Editing a nanobody against a Nudix hydrolase domain-containing protein

The target was a Nudix hydrolase domain-containing protein, with this sequence: MSDVRAKIAELIKKVNPFDSEEQEHIQDALDWIASGVEIFRIEKPAVPLKHLVSYSVLVDSKERKVLLLDHKKALKKLPSGGHIDKDEMPFETAKRELAEELGIEPKPTLNNSDIPVFVTVTKTVGLTPGHIDVSLWFVFEGDSKLKINDESEEFRKEFDGFHWLGFDEILLMPIEEFDPNMHRFVNKLKKII

The starting nanobody, numbered sequentially along its chain, was: QVKLQESGGGLVQPGESLTLSCAVSVRLDDNIAMGWYRQAPGKQREMVASILDPRKTNYLDSVKGRFTVSRDNTKNTVKLQMNSLKPEDTAIYYCNAIREESFRFYDYWGQGTQVTVSS

Predicted starting complex, target first:
Amino acid sequence: MSDVRAKIAELIKKVNPFDSEEQEHIQDALDWIASGVEIFRIEKPAVPLKHLVSYSVLVDSKERKVLLLDHKKALKKLPSGGHIDKDEMPFETAKRELAEELGIEPKPTLNNSDIPVFVTVTKTVGLTPGHIDVSLWFVFEGDSKLKINDESEEFRKEFDGFHWLGFDEILLMPIEEFDPNMHRFVNKLKKII
Amino acid sequence: QVKLQESGGGLVQPGESLTLSCAVSVRLDDNIAMGWYRQAPGKQREMVASILDPRKTNYLDSVKGRFTVSRDNTKNTVKLQMNSLKPEDTAIYYCNAIREESFRFYDYWGQGTQVTVSS
């Protein structure tokens, strides 16, 4: 396996954990990478069952809002993002998914680095076979007053729409509308911003 | 600790079938995802099939329709039915378990069983 695995492990080690659950998720991810198993999704929907995901979260820090997309298949409000291609660095995936899904050029991250803000390990169960996502959450500067091109073929392929939701608004909504870690993520953002 | 023991490997002709079995040392429940991996000489270990939440299965495209994974929670066993075997299916086959405990997912592996499909 290439040095990409080692580089990803080093990125994860640099994440400052928010809570005890993130501490355990970071350790899970590090142990998993060290085991030598395949960590990239090589075939849809879940080959292998546990694999890397990158979230590209646009955050308007001034208005304190998060961009979330209505995912057609997940039936949830989720950030932009996708599975990390074999031997791709997670930050490159995060930038690529912004360009592909939202048609925007990558903006600076809020932490001015390629280090993810948040690490989660989550078992998902839904309409498709369930899987285990090891998710690296990257946070980019966004502007909630600028228009998103939601009419493009690329957007409409995966999404039914988008929402700029306030931090406190998200925290008052049922967690079932979001990634299971969304409330924890927003609470971490509140400590950073 | 989860212990896994594979059985059922062997030498077969192309087109024949084999059933691999994996004995699991702990109670199979909703907190354990099971899978089958294989490793051919000089290649990386690849997932062939998985079974999560007993009813949800996933397969490598090259074996879809030929291989079937199943689990029997009363016997603590997981099986891989391999039909229409081809020489390219020759590999060591490993049973894998992923067990969720205390916010972590732990991987466990068997010792492997050889499957050889003659050319």
């Amino acid at each position: 396996m290439s040095d990409v695995r080692a580089k990803i492990a080093e990125l994860i080690k640099k994440v400052n954990p928010f809570d005890s659950e993130e501490q355990e998720h970071i350790q899970d991810a590090l142990d998993w990478i060290a085991s030598g198993v395949e960590i990239f999704r090589i075939e849809k929907p879940a080959v292998p069952l546990k694999h890397l995901v990158s979230y590209s979260v646009l955050v308007d820090s001034k208005e304190r809002k998060v961009l979330l997309l209505d995912h057609k298949k997940a039936l949830k409000k989720l950030p932009s993002g996708g599975h990390i291609d074999k031997d791709e660095m997670p930050f490159e995936t995060a930038k690529r998914e912004l360009a592909e899904e939202l048609g925007i050029e990558p903006k600076p991250t809020l932490n001015n680095s390629d280090i993810p803000v948040f690490v989660t390990v989550t078992k998902t169960v839904g309409l498709t076979p369930g899987h285990i996502d090891v998710s690296l959450w990257f946070v980019f500067e966004g502007d909630s007053k600028l228009k998103i091109n939601d009419e493009s073929e690329e957007f409409r392929k995966e999404f039914d729409g988008f929402h700029w939701l306030g931090f406190d608004e998200i925290l008052l909504m049922p967690i079932e509308e979001f990634d299971p870690n969304m409330h924890r993520f927003v609470n971490k953002l509140k400590k950073i911003i | 600790q989860v212990k896994l023991q594979e059985s059922g490997g062997g030498l077969v002709q192309p087109g024949e079938s084999l059933t691999l079995s994996c004995a699991v040392s702990v109670r199979l429940d909703d907190n354990i995802a099971m899978g089958w991996y294989r490793q051919a000489p000089g290649k990386q270990r690849e997932m062939v099939a998985s079974i999560l939440d007993p009813r949800k299965t996933n397969y490598l495209d090259s074996v879809k329709g030929r291989f079937t994974v199943s689990r029997d929670n009363t016997k603590n066993t997981v099986k891989l039915q391999m039909n229409s075997l081809k020489p390219e299916d020759t590999a060591i086959y490993y049973c894998n378990a992923i067990r969720e405990e205390s916010f972590r997912f732990y991987d466990y592996w068997g010792q492997g069983t050889q499957v050889t499909v003659s050319s």

Every structure and outcome here was a computer prediction, and none was a laboratory measurement.

Engineered into the starting nanobody, the CDR2 edits Ser50Leu and Thr57Asn were predicted to loosen binding greatly. Ser50 had only grazed the target's Leu49, and Thr57 had made no lasting contact. The variant found no reliable placement on the target. A bulkier leucine may have crowded the site, but such sparse contacts could not explain the loss.

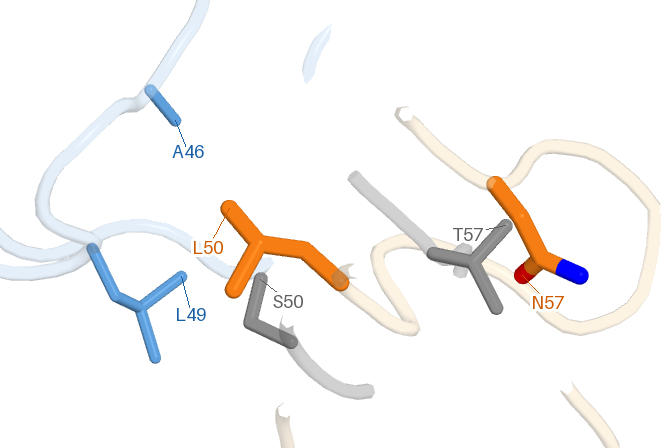
Ser50Leu and Thr57Asn with the target's Ala46 and Leu49, showing old side chains in gray, new ones in orange and target residues in blue. These views use one predicted model apiece and draw its polar contacts as dashes; the text follows the consensus of the predictions, so the two can differ.

With Asn58His in CDR2 and Phe105His in CDR3, predicted binding fell. His58 kept the target's Ala46 but lost Pro45. Phe105 had rested against Val121, Lys123 and Ile132 on the target's strands, its backbone hydrogen-bonded to Asp28. His105 let go of Lys123 and added a backbone bond to the target's Lys50, which also gained contacts with the binder's Ile98 and Asp107. These gains did not compensate, perhaps because histidine suited the greasy patch less well.

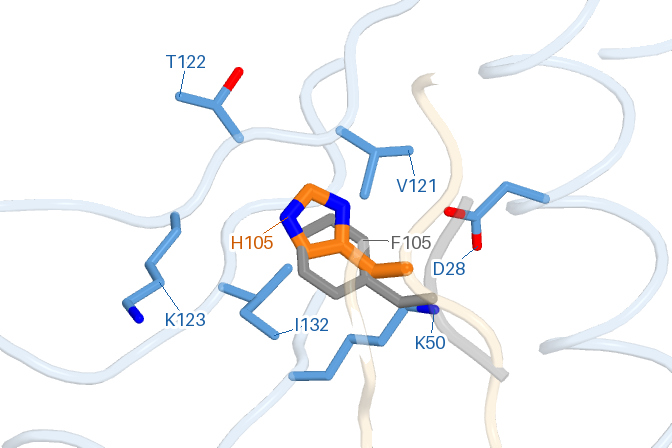
Phe105His with the target's Asp28, Lys50, Val121, Lys123 and Ile132.

For this binder, Asp30Gln in CDR1 with Leu52Phe in CDR2 was expected to hinder binding severely. Asp30 had bonded through its backbone to the target's Lys123, while Leu52 lay against Leu49 and Gly130. No convincing complex emerged. Losing a negative charge near the lysine could have mattered, as could forcing a ring into the leucine's space.

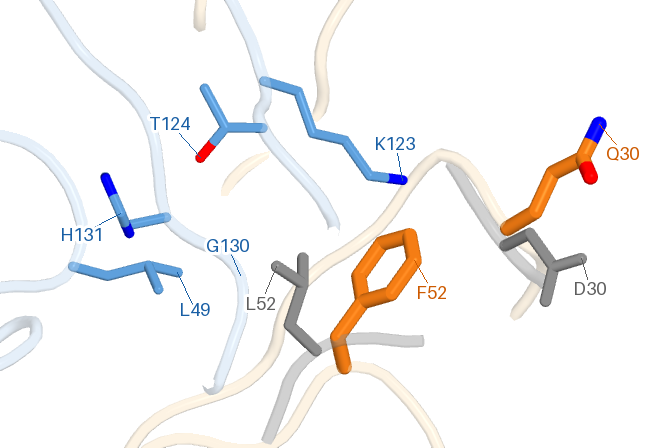
Asp30Gln and Leu52Phe, overlaid on the earlier pose, with the target's Leu49, Lys123 and Gly130.

The design pairing Asp30Gln with Arg104Asn in CDR3 was modelled to bind far less tightly than the parent sequence, still the starting nanobody. Arg104 had lain along a target helix, touching Glu24, Gln27 and Asp28 and forming salt bridges with Glu24 and Asp31. Asparagine had neither the reach nor the charge for that job. Again no dependable pose appeared, though Asp30Gln could have shared the blame.

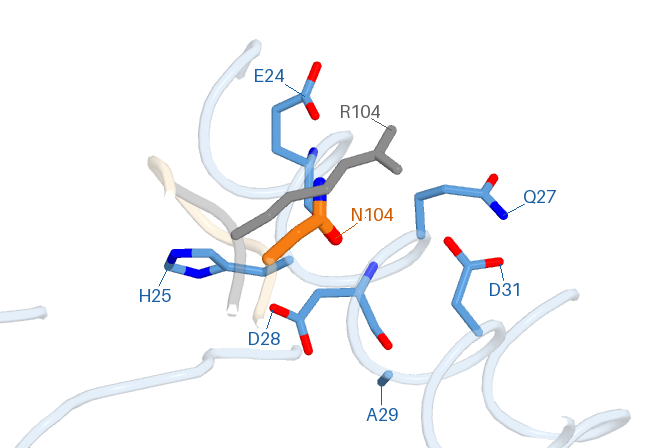
Arg104Asn, overlaid on the earlier pose, with the target's Glu24, Gln27, Asp28 and Asp31.

Introduced together, Ala33Phe in CDR1 and Phe103Tyr in CDR3 tightened predicted binding. Ala33 had scarcely reached the target's Leu49, whereas Phe33 spread across Leu49, Lys123, Gly130, His131 and Ile132, although the binder's Leu52 lost touch with Gly130. Tyr103 met the target's Glu21 and Glu24 just as phenylalanine had. Filling a largely nonpolar gap at position 33 seemed the likelier source of the gain. This design became the parent sequence.

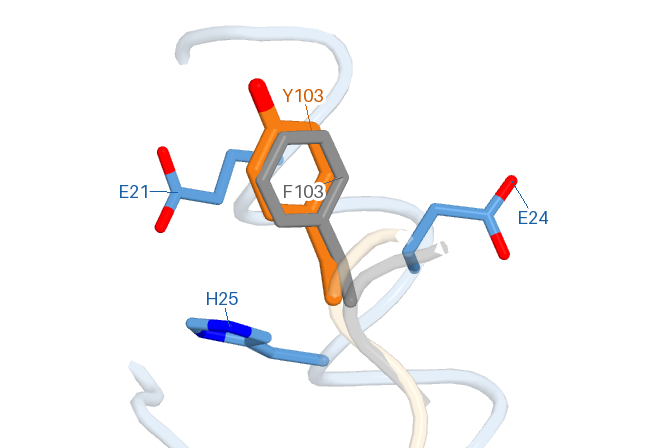
Phe103Tyr with the target's Glu21, Glu24 and His25.

After the CDR3 edits Ile98Tyr and Ser102Asn, computed binding was reduced. Ile98 had sat against the target's Ile132, but Tyr98 met Leu49 and Pro129 instead. Asn102 lost the serine's faint contact with the target's Glu24. The larger ring may have been unable to reproduce a snug fit between isoleucines.

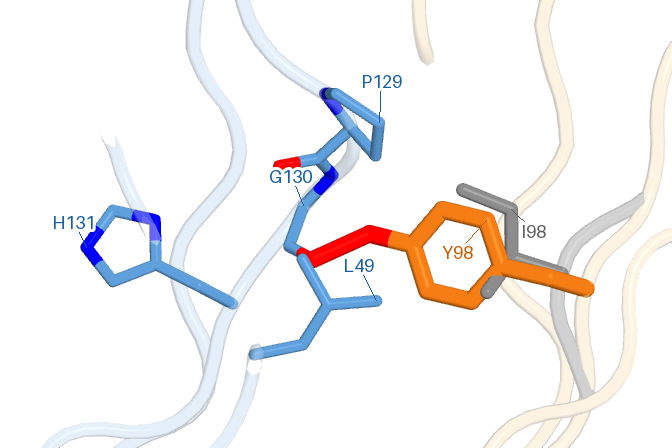
Ile98Tyr, with the old binder overlaid on the new pose, beside the target's Leu49, Pro129, Gly130 and His131.

For this nanobody, Tyr59Gln in CDR2 and Asp107Gln in CDR3 were predicted to help binding. Gln59 brushed the target's Glu43 and Val47, as tyrosine had. Gln107 lightly touched the target's Trp32 and Val37, where aspartate had made no stable contact. Such marginal contacts explained little, although shedding a negative charge near an acidic surface may have helped. Both edits joined the parent sequence.

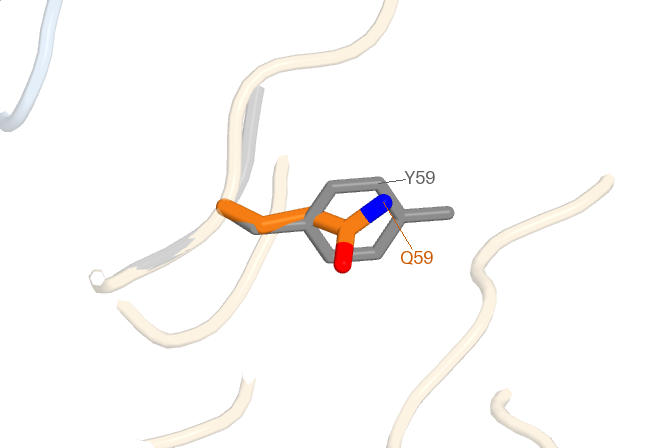
Tyr59Gln, with no target residue near enough to be drawn.

The complex with the CDR3 edits Glu100Asp and Arg104Ile was predicted to be much weaker than that of the parent sequence. Glu100 had only skimmed the target's Lys123, but Arg104 now formed salt bridges with Glu24, Asp28 and Asp31. The variant had no trustworthy pose, plausibly because isoleucine offered those acids nothing to pair with.

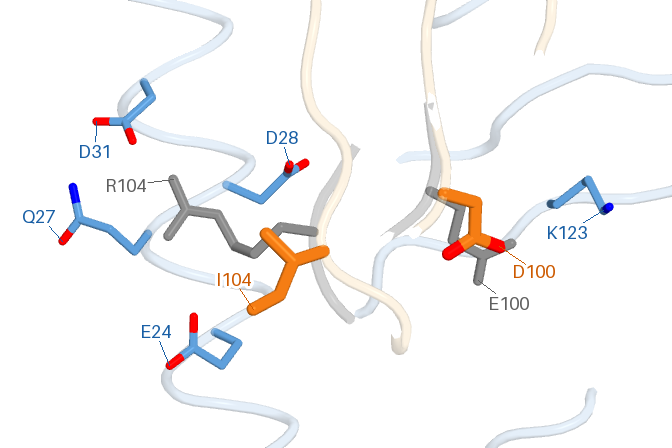
Glu100Asp and Arg104Ile, overlaid on the earlier pose, with the target's Glu24, Asp28, Asp31 and Lys123.

Built into the parent sequence, Lys56Gln in CDR2 and Arg104Gln roughly preserved predicted binding. The nanobody, however, sat differently. Lys56 had touched the target's Pro129 and bonded to the backbone of Gly126, whereas Gln56 merely grazed Lys123, Thr124 and Val125. Gln104 left the acidic helix for a light touch on the target's Val37. The arginine thus seemed important to the original pose, though another arrangement could do without it. Neither edit was kept.

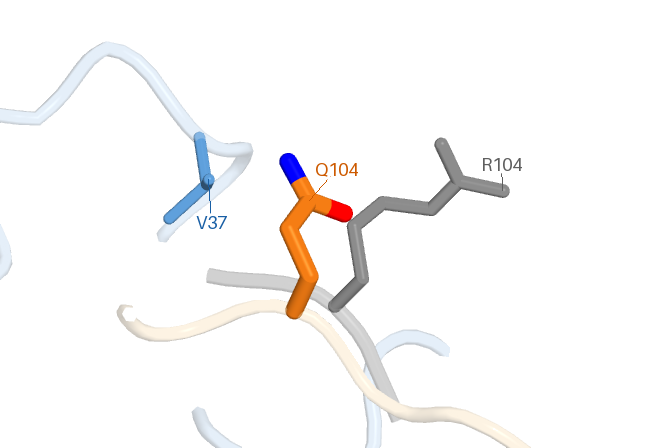
Arg104Gln, with the old binder overlaid on the new pose, beside the target's Val37.

Following Phe33Ser in CDR1 and Ser102Thr in CDR3, modelled binding declined. Ser33 gave up the ring's broad footprint and hardly reached the target's Leu49, much like the original alanine. Thr102 lost only a glancing contact with the target's Glu24. This supported the inference that position 33 needed nonpolar bulk.

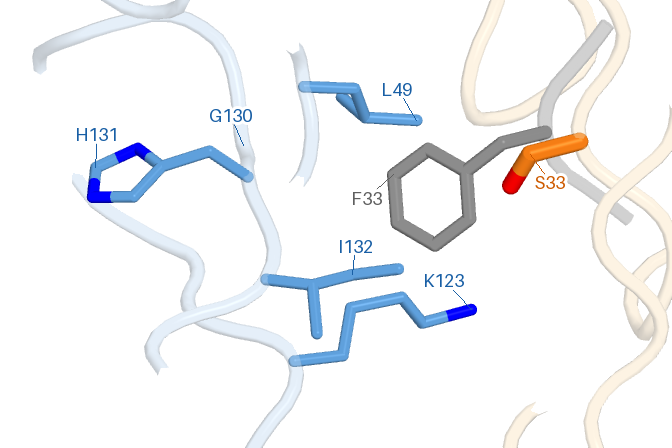
Phe33Ser with the target's Leu49, Lys123, Gly130, His131 and Ile132.

In this binder, Asn58Lys in CDR2 with Tyr103Lys in CDR3 was expected to hinder binding greatly. Lys58 kept the target's Ala46 and Pro129 and added Pro45. Lys103 kept the target's Glu21 and Glu24 and added a backbone hydrogen bond to His25. The contacts alone did not account for the drop, but a charge among nonpolar residues, or the loss of an aromatic face, may have been costly.

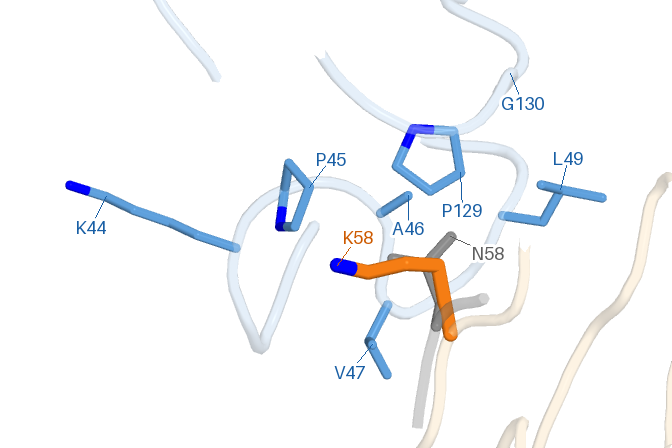
Asn58Lys with the target's Pro45, Ala46 and Pro129.

The design carrying Lys56Asn and Asn58Ile, both in CDR2, was predicted to bind more tightly than the parent sequence. Asn56 stayed against the target's Pro129 and hydrogen-bonded to the backbone of Gly130 instead of Gly126. Ile58 met the same Ala46 and Pro129 as asparagine had, but with a nonpolar side chain that probably suited them better. Either edit could have contributed, and both were carried forward.

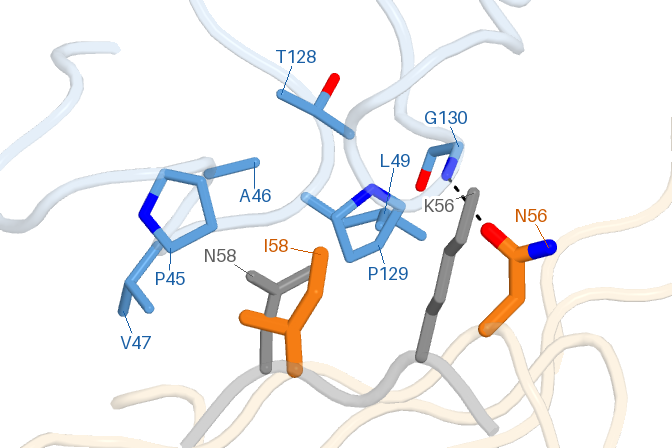
Lys56Asn and Asn58Ile with the target's Ala46, Pro129 and Gly130.

Placed in this new parent sequence, the CDR3 edits Glu100Ser and Arg104Lys sharply loosened predicted binding. Ser100 lost a slight contact with the target's Lys123. Lys104 still touched the target's Glu24 but lost Gln27, Asp28 and the salt bridges to Glu24 and Asp31. Positive charge alone seemed insufficient in this pose, perhaps because arginine's broad tip could span acids that lysine's could not.

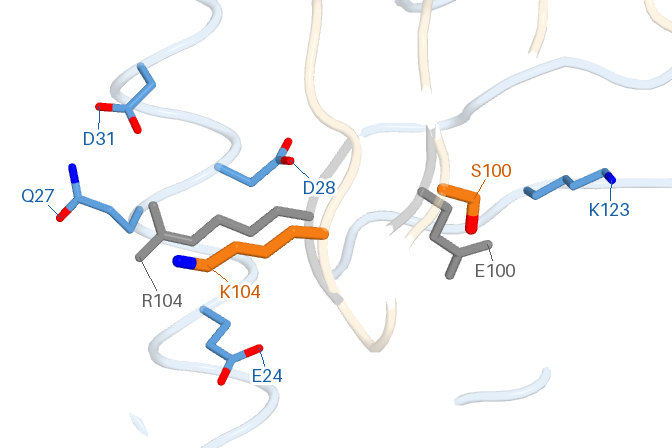
Glu100Ser and Arg104Lys with the target's Glu24, Gln27, Asp28, Asp31 and Lys123.

With Ser102Leu and Tyr103Phe in CDR3, computed binding was essentially unchanged. Leu102 made no lasting contact where serine had brushed the target's Glu24, and Phe103 lay against Glu21 and Glu24 just as tyrosine had. The hydroxyl appeared dispensable, again pointing to Phe33 for the earlier gain. The parent sequence was retained.

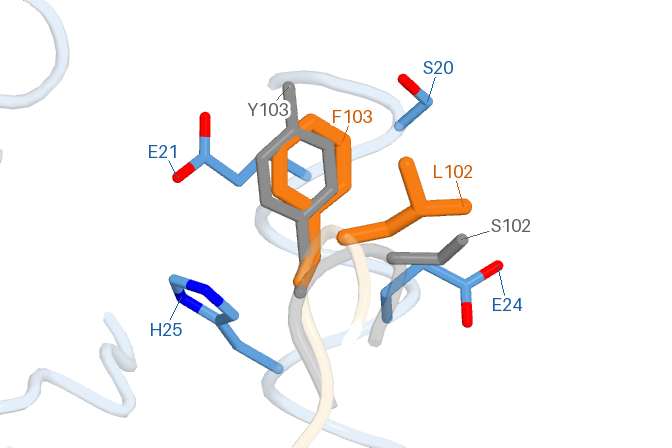
Ser102Leu and Tyr103Phe with the target's Glu21, Glu24 and His25.

For this binder, Thr57Ile in CDR2 with Phe105Asp in CDR3 was predicted to hinder binding severely. Thr57 had only grazed the target's Pro129, whereas Phe105 had covered Val121, Lys123 and Ile132. No credible complex formed. Aspartate probably hurt by removing that nonpolar cover and bringing a negative charge near the target's Asp28, though the two edits were not separated.

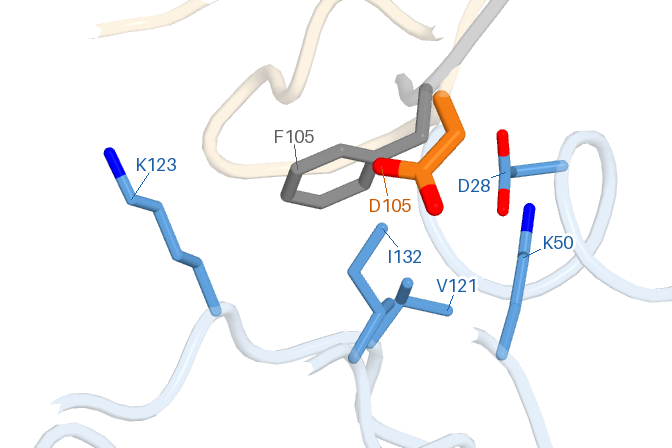
Phe105Asp, overlaid on the earlier pose, with the target's Asp28, Val121, Lys123 and Ile132.

The best design overall carried Ala33Phe, Lys56Asn, Asn58Ile, Tyr59Gln, Phe103Tyr and Asp107Gln. It had a confidently modelled interface and was predicted to bind far better than the starting nanobody.

Its sequence was: QVKLQESGGGLVQPGESLTLSCAVSVRLDDNIFMGWYRQAPGKQREMVASILDPRNTIQLDSVKGRFTVSRDNTKNTVKLQMNSLKPEDTAIYYCNAIREESYRFYQYWGQGTQVTVSS

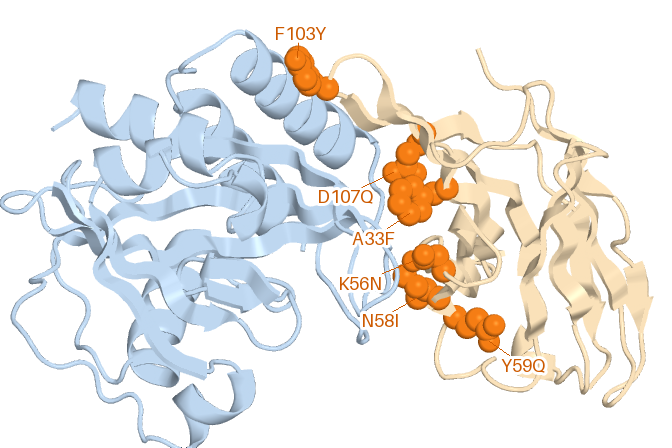
The whole final complex, with the target in pale blue, the binder in pale orange and side chains that differ from the start as orange spheres.

So what did this target want? Because edits came in pairs, the lessons for single positions remained inferences. The predictions favored nonpolar cover around the target's Leu49, Val121, Lys123 and Ile132, supplied by phenylalanines at binder positions 33 and 105 and isoleucine at 98. Along the acidic helix, they favored arginine at 104 and either aromatic ring tried at 103. Against the target's loops, they favored a short hydrogen-bonding side chain at 56 and a nonpolar one at 58. The binder's Asp30 kept its backbone bond to the target's Lys123, while the unedited framework residues Met47 and Asp61 met the target's Val47 to Leu49 stretch and Glu43, respectively.

The predictions argued against a small side chain at binder position 33, polar or charged replacements at 105, tyrosine at 98, and lysine at 58 or 103. They also discouraged replacing Arg104, even with lysine, if this pose was to be kept. Above all, they favored matching each side chain to the surface beneath it, since added contacts alone did not ensure better predicted binding.